# Fitting a minibinder to a C11orf68 homolog

How does a small helical protein grip a surface that mixes grease with charge? Hydrophobic side chains gain from being buried, while charged ones give up water on the way in and need a partner to make up for it. That is the problem posed by this site on the UPF0696 protein C11orf68 homolog from Pectinidae, the scallops. All structures and binding effects here are computed; none has been measured.

The target, possibly one domain of the protein: MRTEIPYHVIPESTTGLLVLVVSLTMDEVLIDMKALAVDTKKIQQNDEEETVVYDVGYEQEPFDKWLEDNMPSVIRSDKADFVGVLRDNQASINKPESDVMGLMNAFTRVIASDRELVTKQLLFSLAEKFHVTSGKWMLIPVKTGLKVDVLWTKVAKAIAEAQIPCHYAKVSTMNADKLMTDPSHVICIYNNNFLNLDEVRALESGIRSIGLRGKLCYKPDVYTYCGIYSRNQWGISPIISKSNYDIKLEKSRIELF

The starting binder, with 91 residues and three helices: RRRRRRSFVRIFFLLNQVARRLLRAYRRGGGFSDDQFIEFFQRLIQLYQFLIKALRDDPGDEDARWFIEQAQRMIFRLQRAIRRLRRRRRR

Predicted complex (target, then binder):
């Protein structure tokens, strides 16, 4: 049954707004999007960002040329949010597909019901239940220009050449906002399962082996999707691990949170 | 109080569902014209802004903070998508 609500009648009640939203979503958008939802399981289900991705197994362009043409210091944030390199993730074959929408809906219900405390343990259990177990070591901040381009080149080549246990990494692009006075970047280097501490540590070790010596912070994707940032209302640390590399000892010191 | 919060949560769910599907379609480059995407994103921004205003009219609700923050992040992403679409039209 189709419901049509005149736009000049803006509802002030929550129920009226809900009817308006349903009218916008069910009749025009969902029908036209049917073909677009055919294959969403491939690589990444982050709908909130644009990433220029090189898929090592599927791109016809030579990797070195693509990399040179897509340096993070040159790509502006109004073109894309990130530049990324993806290599086929053999470890994810036969694993359940991540259900990010299910995760976010479940977390929203927890907040709305006020029946459960929002804790690290709750977030971990939701991540496991909905198969949103990816996470990333973050190198932040990285100064724009030569610094970020060199560090990104090391990471991107290591993934393309399978030198580290990582199927995907991304780097933020140059912020086009004129109000930014000290532009910086983040390099995110992913693993499949943050609940597997050996896997997380093996990735950190790989990152150090290719010459990245800056401070690393580890954030599970469940934290990003659920909006767990600094000064969140639950007092949860926005990261679960930090790595500091001692250049003199050639060793990492790793803290857990 | 709980009845009002459940209504805002349902609207938040519906807005997020529509916004994420449209952003996915926009990212993949199919289904709608650039002008159609701009119109859809502008409508979504207005709805998120309405939701934020409604949530702020109840300032004693600390749970509203998270919903407001998520709505603001989505508005930012939608605005950025619109700017990118408009830049493509100039070329």
């Amino acid at each position: 049954m189709r419901t049509e609500i005149p736009y000049h009648v803006i509802p002030e009640s929550t129920t009226g707004l809900l009817v308006l939203v349903v009218s916008l979503t069910m009749d025009e958008v969902l029908i036209d999007m049917k073909a677009l939802a055919v294959d969403t399981k491939k690589i990444q289900q982050n709908d909130e960002e644009e990433t220029v991705v090189y898929d090592v197994g599927y791109e016809q362009e030579p990797f070195d040329k693509w990399l040179e043409d897509n340096m993070p210091s040159v790509i502006r944030s109004d073109k894309a949010d990130f530049v990324g390199v993806l290599r086929d993730n053999q470890a994810s074959i036969n694993k359940p597909e991540s259900d990010v929408m299910g995760l976010m809906n479940a977390f929203t219900r927890v907040i709305a019901s006020d029946r459960e405390l929002v804790t690290k343990q709750l977030l971990f259990s939701l991540a496991e239940k909905f198969h949103v177990t990816s996470g990333k070591w973050m190198l932040i901040p990285v100064k724009t220009g030569l610094k970020v381009d060199v560090l990104w080149t090391k990471v991107a080549k290591a993934i393309a050449e399978a030198q580290i246990p990582c199927h995907y990494a991304k780097v933020s692009t140059m912020n086009a906002d004129k109000l930014m006075t000290d532009p910086s970047h983040v390099i995110c280097i992913y693993n499949n399962n943050f609940l597997n501490l050996d896997e997380v540590r093996a990735l950190e070790s790989g990152i150090r082996s290719i010459g990245l010596r800056g401070k690393l912070c580890y954030k599970p994707d469940v934290y990003t999707y659920c909006g767990i940032y600094s000064r969140n209302q639950w007092g949860i640390s926005p990261i679960i691990s930090k790595s500091n590399y001692d250049i003199k000892l050639e060793k990492s010191r790793i803290e857990l949170f | 109080r709980r009845r009002r919060r459940r209504s805002f949560v349902r609207i938040f769910f519906l807005l997020n569902q529509v916004a994420r599907r449209l952003l996915r379609a926009y990212r993949r480059g199919g289904g709608f014209s650039d002008d159609q995407f701009i119109e859809f994103f502008q409508r979504l921004i207005q709805l998120y802004q309405f939701l934020i205003k409604a949530l702020r009219d109840d300032p004693g609700d600390e749970d509203a903070r998270w919903f407001i923050e998520q709505a603001q992040r989505m508005i930012f992403r939608l605005q950025r998508a619109i700017r990118r679409l408009r830049r493509r039209r100039r070329r």

Each round mutates the running best and is compared with it. Mutated positions belong to the binder, and the residues they touch belong to the target.

## Round 1

Helix 1 takes I to L at position 11 and F to M at position 13. I11 rests on target L18, and F13 on N105, T108 and R109.

Computed binding goes down, and the starting design stays. The variant has no reliable placement on the target, so contacts cannot show which mutation is responsible.

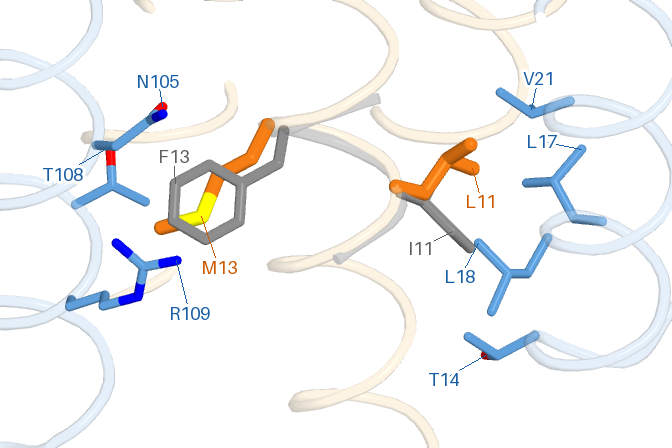
F13M and I11L overlaid on the earlier pose near L18, N105, T108 and R109, with old side chains gray, new ones orange and target residues blue. Only one of the repeated predictions is pictured each time, with dashes for its possible hydrogen bonds; the description keeps to bonds found in a majority of the models.

## Round 2

F to M at position 13 returns, now with R to F at position 20. F13 lies against N105, T108 and R109; R20 touches M101 and M104 and forms a salt bridge with E48.

Computed binding goes up sharply, and both mutations enter the running best. M13 keeps N105 and T108, while F20 meets D47, E48, M101 and M104. A ring plausibly suits the two methionines better than a charge does, though its contribution is not isolated.

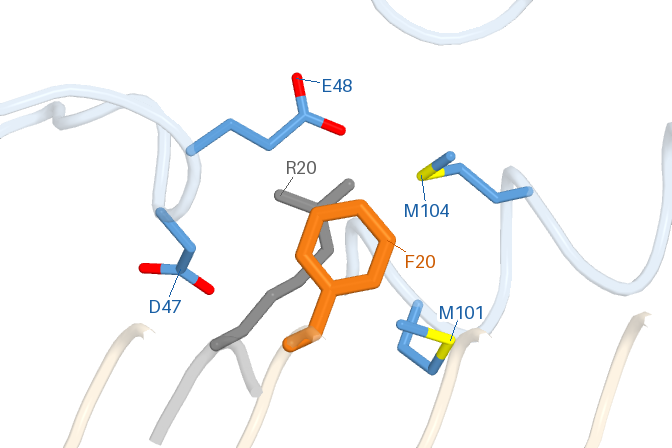
R20F beside target D47, E48, M101 and M104.

## Round 3

The mutations are R to H at position 27, G to I at position 31 and A to W at position 54. R27 pairs with D47 and touches E49 and E50. Neither G31, in the loop, nor A54, in helix 2, has a steady partner.

Computed binding holds about level, so none is kept. In a shifted pose, H27 touches only E50, I31 stays free and W54 reaches T14. Gains and losses may cancel.

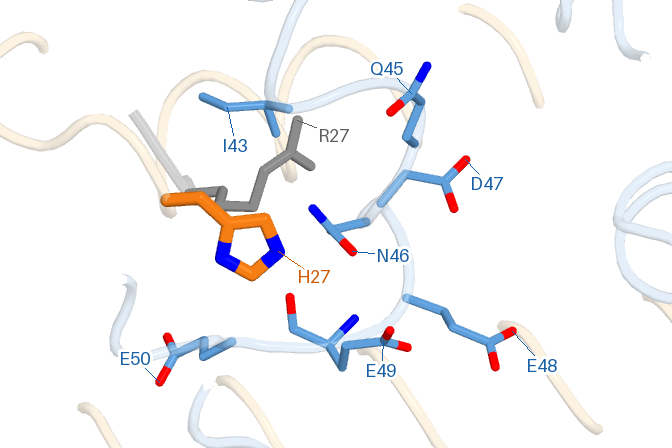
R27H near target D47, E49 and E50.

## Round 4

Next come L to A at position 14, R to G at position 73 and R to Q at position 77. L14 has no lasting contact. In helix 3, R73 hydrogen-bonds to Y229 and R77 forms a salt bridge with E48.

Computed binding goes down, and the set is dropped. The pose moves, A14 and G73 have no partners, and Q77 only grazes E48. Losing the arginines' interactions is a likely cost, and glycine may also loosen the helix.

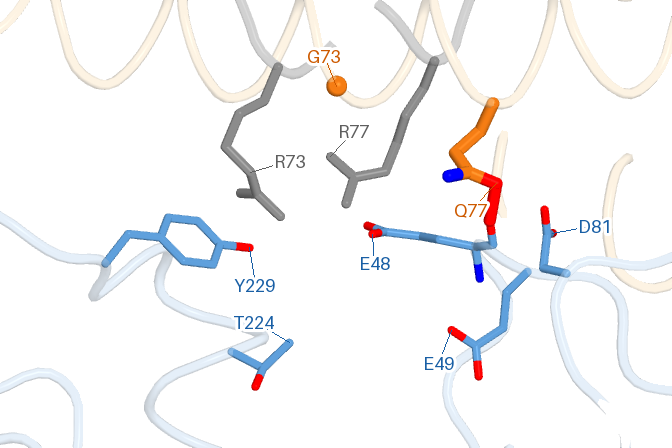
R77Q and R73G near target E48 and Y229.

## Round 5

This variant combines R to E at position 10, A to I at position 54 and R to M at position 77. Of the old residues, only R77 has a steady partner, E48.

Computed binding goes down steeply, leaving the running best unchanged. No dependable pose emerges. Removing the charge at 77 is again a suspect, as is placing an acid near target E12.

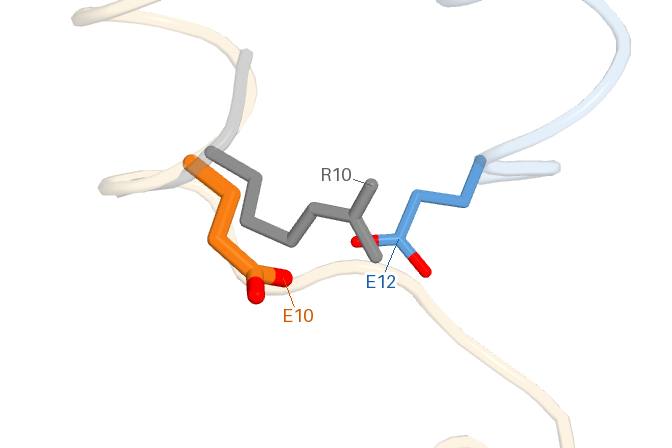
R10E overlaid on the earlier pose near target E12.

## Round 6

Helix 2 gets Q to R at position 49 and F to L at position 50, neither in steady contact. Helix 3 gets W to Y at position 66, where W66 nestles against F107, I111 and W234 and hydrogen-bonds to the C226 backbone.

The variant is discarded after computed binding goes down heavily. Its placement is uncertain. Tyrosine may be unable to reproduce the indole's breadth and hydrogen bond, but the other mutations could also harm the fold.

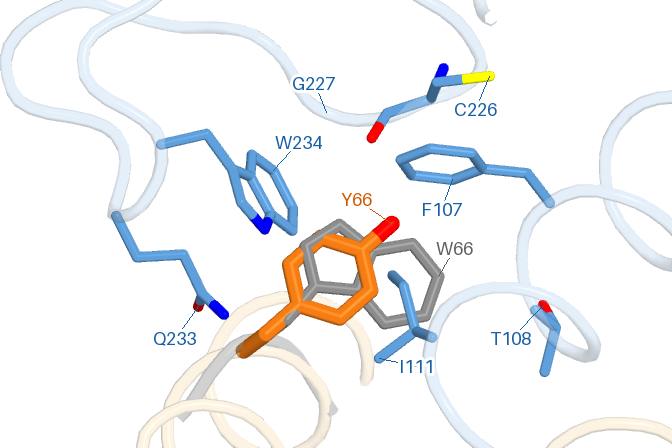
W66Y overlaid on the earlier pose among target F107, I111, C226 and W234.

## Round 7

Here we have R to Y at position 24, A to E at position 54 and R to K at position 80. R24 brushes D47, A54 is free, and R80 pairs with D81.

Computed binding goes up, and all three carry forward. The pose shifts: Y24 lies against V38, I43 and D47, E54 touches T14 and L18, and K80 preserves the salt bridge. The ring's new hydrophobic contacts offer one likely explanation.

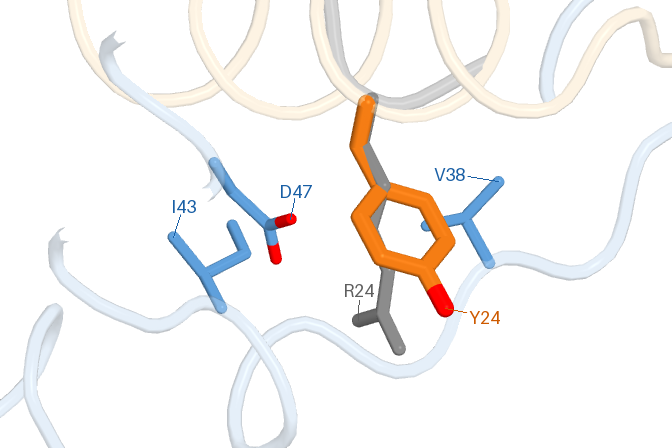
R24Y near target V38, I43 and D47, with the old binder laid onto the new pose.

## Round 8

Leucine goes in twice: R to L at position 27 and F to L at position 40. R27 runs along D47 through E50, hydrogen-bonding to the D47 backbone, while F40 touches D32.

There is little change in computed binding, and the running best stands. L27 retains E48 and E50; L40 loses contact. As in round 3, R27 appears replaceable.

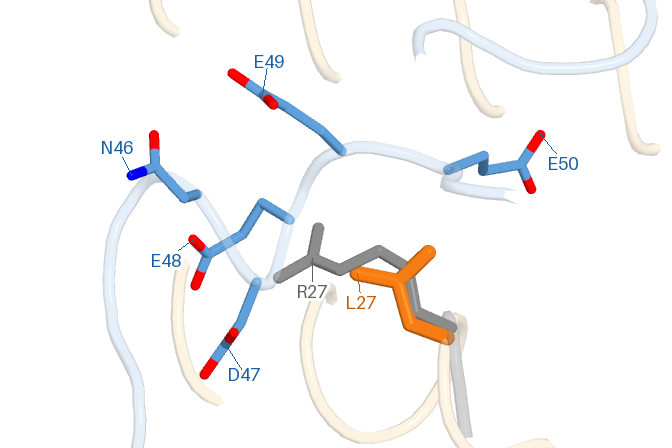
L27 replacing R27 alongside target D47, E48, E49 and E50.

## Round 9

The pair is F to Y at position 32 and D to S at position 63. In the loop, F32 touches target D32 and L36. D63 sits against I111, close to the like charge of D114.

Up goes computed binding, and both are adopted. Y32 keeps the same partners, and S63 skims I111 and Q233. Relief of acid–acid repulsion may help, though the tyrosine could contribute too.

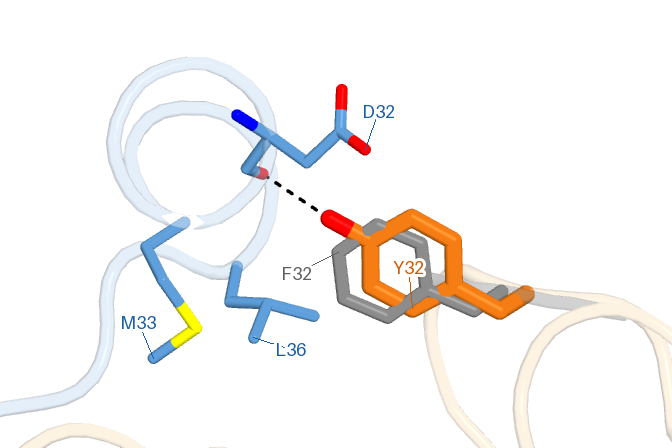
F32Y beside target D32, M33 and L36.

## Round 10

This round tries R to F at position 5 and F to H at position 40. R5 hydrogen-bonds to the A112 backbone, and F40 now only brushes D32.

Computed binding is essentially unmoved, so neither stays. F5 leans on A112, perhaps trading a hydrogen bond for comparable packing, while H40 lightly touches E28, V29 and D32.

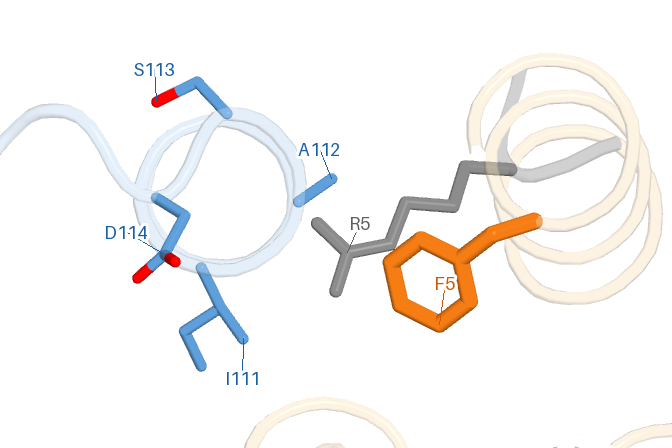
R5F near target I111, A112, S113 and D114.

## Round 11

M to F at position 13 comes with Y to I at position 32. M13 contacts N105, T108 and R109, and Y32 contacts D32 and L36.

Computed binding goes down a long way, and both are rejected. F13 keeps the same neighbors, but I32 loses its hold. That suggests the loop needs a ring's reach, although undoing the round 2 methionine may also cost something.

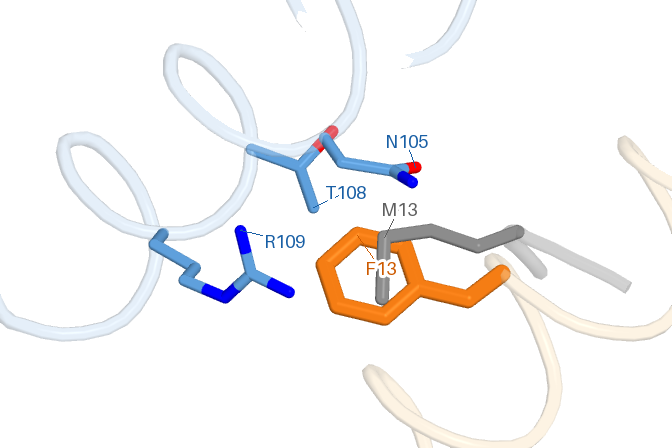
M13F against target N105, T108 and R109.

## Round 12

The mutations are R to N at position 28, G to I at position 30 and R to M at position 84. R28 pairs with D47, and G30 is free. R84 forms salt bridges with E50 and D81 and hydrogen bonds to the S77 and D78 backbones.

With this set computed binding goes down, so it is left behind. N28 and I30 have no partners, and M84 merely rests on D78 and K79. Methionine cannot supply arginine's polar network, a probable source of the loss.

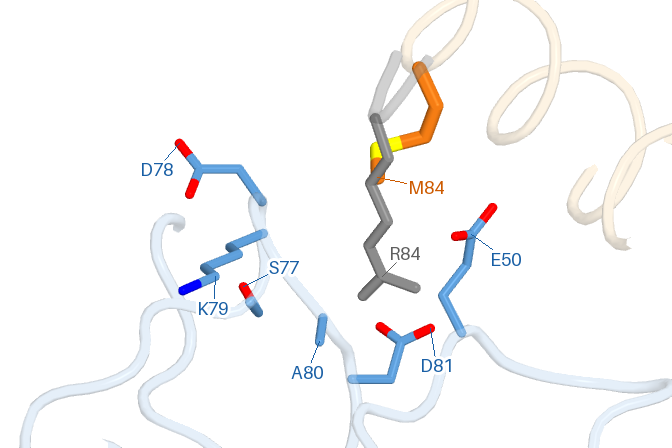
R84M among target E50, S77, D78, K79, A80 and D81.

## Round 13

Toward the binder's ends come R to Q at position 4, V to E at position 9 and R to Q at position 87. R4 grazes T14 and T15, V9 touches A112, and R87 pairs with D78.

Computed binding stays much the same, and nothing carries forward. Q4 loses contact, E9 meets R109 and A112, and Q87 touches D78 without a salt bridge. These outer positions seem tolerant.

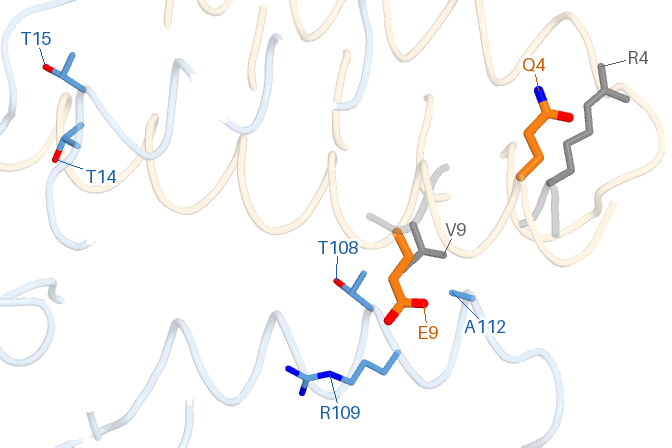
V9E and R4Q near target T14, T15, R109 and A112.

## Round 14

F to W at position 20 joins R to N at position 28. F20 contacts I43, E48, M101 and M104, and R28 pairs with D47.

The running best remains, with computed binding roughly unchanged. In a shifted pose, W20 keeps only the methionines and N28 is free. Either ring seems acceptable, and tolerance of N28 here points to positions 84 or 30 for the round 12 loss.

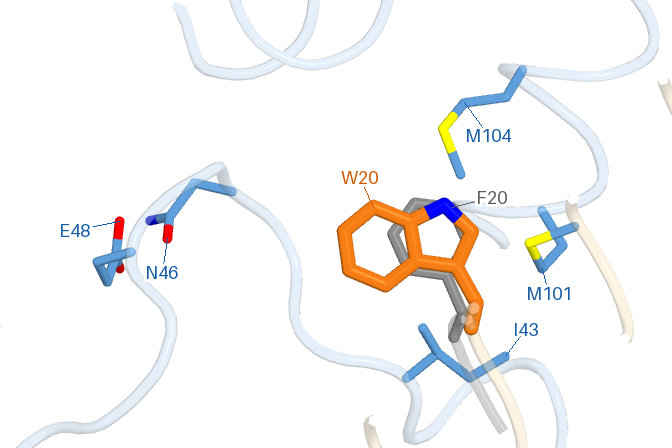
F20W near target I43, E48, M101 and M104.

## Round 15

Two side chains shrink: V to A at position 9 and L to G at position 47. V9 touches A112, while L47, in helix 2, lies against V22 and M26.

Computed binding goes up, and both are kept. A9 just reaches T108 and A112, G47 has no steady partner, and binder R77 gains packing against E48. Less bulk might let the helices settle, but the contacts do not really explain the gain.

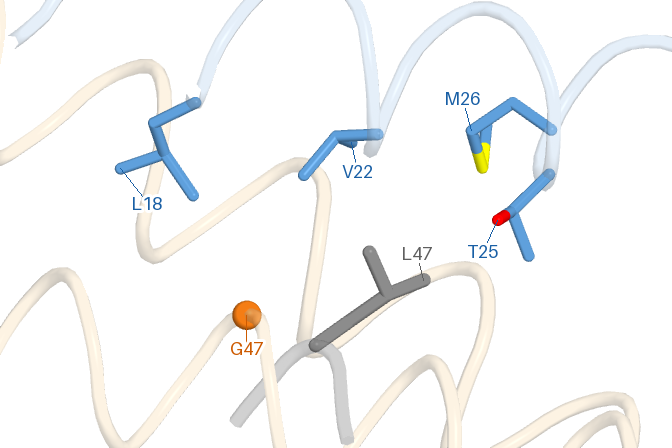
L47G near target L18, V22, T25 and M26.

## What this target wants

The round 15 design is the overall best, with a confidently modelled interface and predicted binding far above the start.

Its sequence: RRRRRRSFARIFMLLNQVAFRLLYAYRRGGGYSDDQFIEFFQRLIQGYQFLIKELRDDPGDESARWFIEQAQRMIFRLQKAIRRLRRRRRR

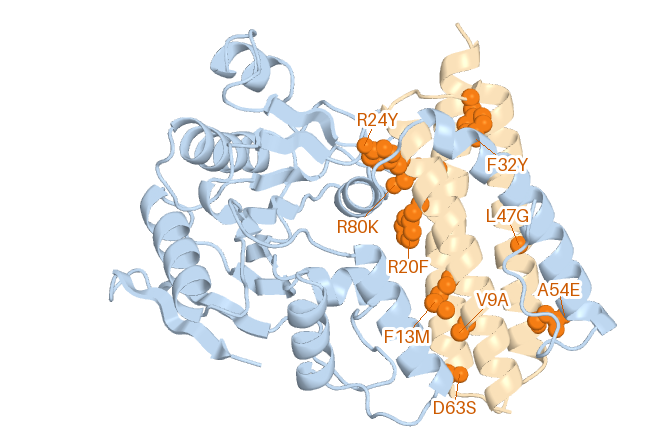
The final complex, with the target pale blue, the binder pale orange and side chains that differ from the start as orange spheres.

The predictions favor hydrophobic contact along the target's helices: an aromatic at binder position 20 against M101 and M104, tyrosine at 24 against V38 and I43, and a loop ring at 32 beside L36. Methionine at 13 and tryptophan at 66 cover the stretch from N105 to I111. Along the acidic loops, they favor positive charge, with R77 facing E48, K80 facing D81, and R84 bridging E50 and D81.

Small residues at 9 and 47 and a neutral one at 63 also fare well, while 5, 27, 28, 40 and 87 appear flexible. The predictions argue against neutralizing 77 or 84, shrinking W66, losing the ring at 32 or placing an acid beside target D114. Because mutations always came in groups, each preference remains an inference.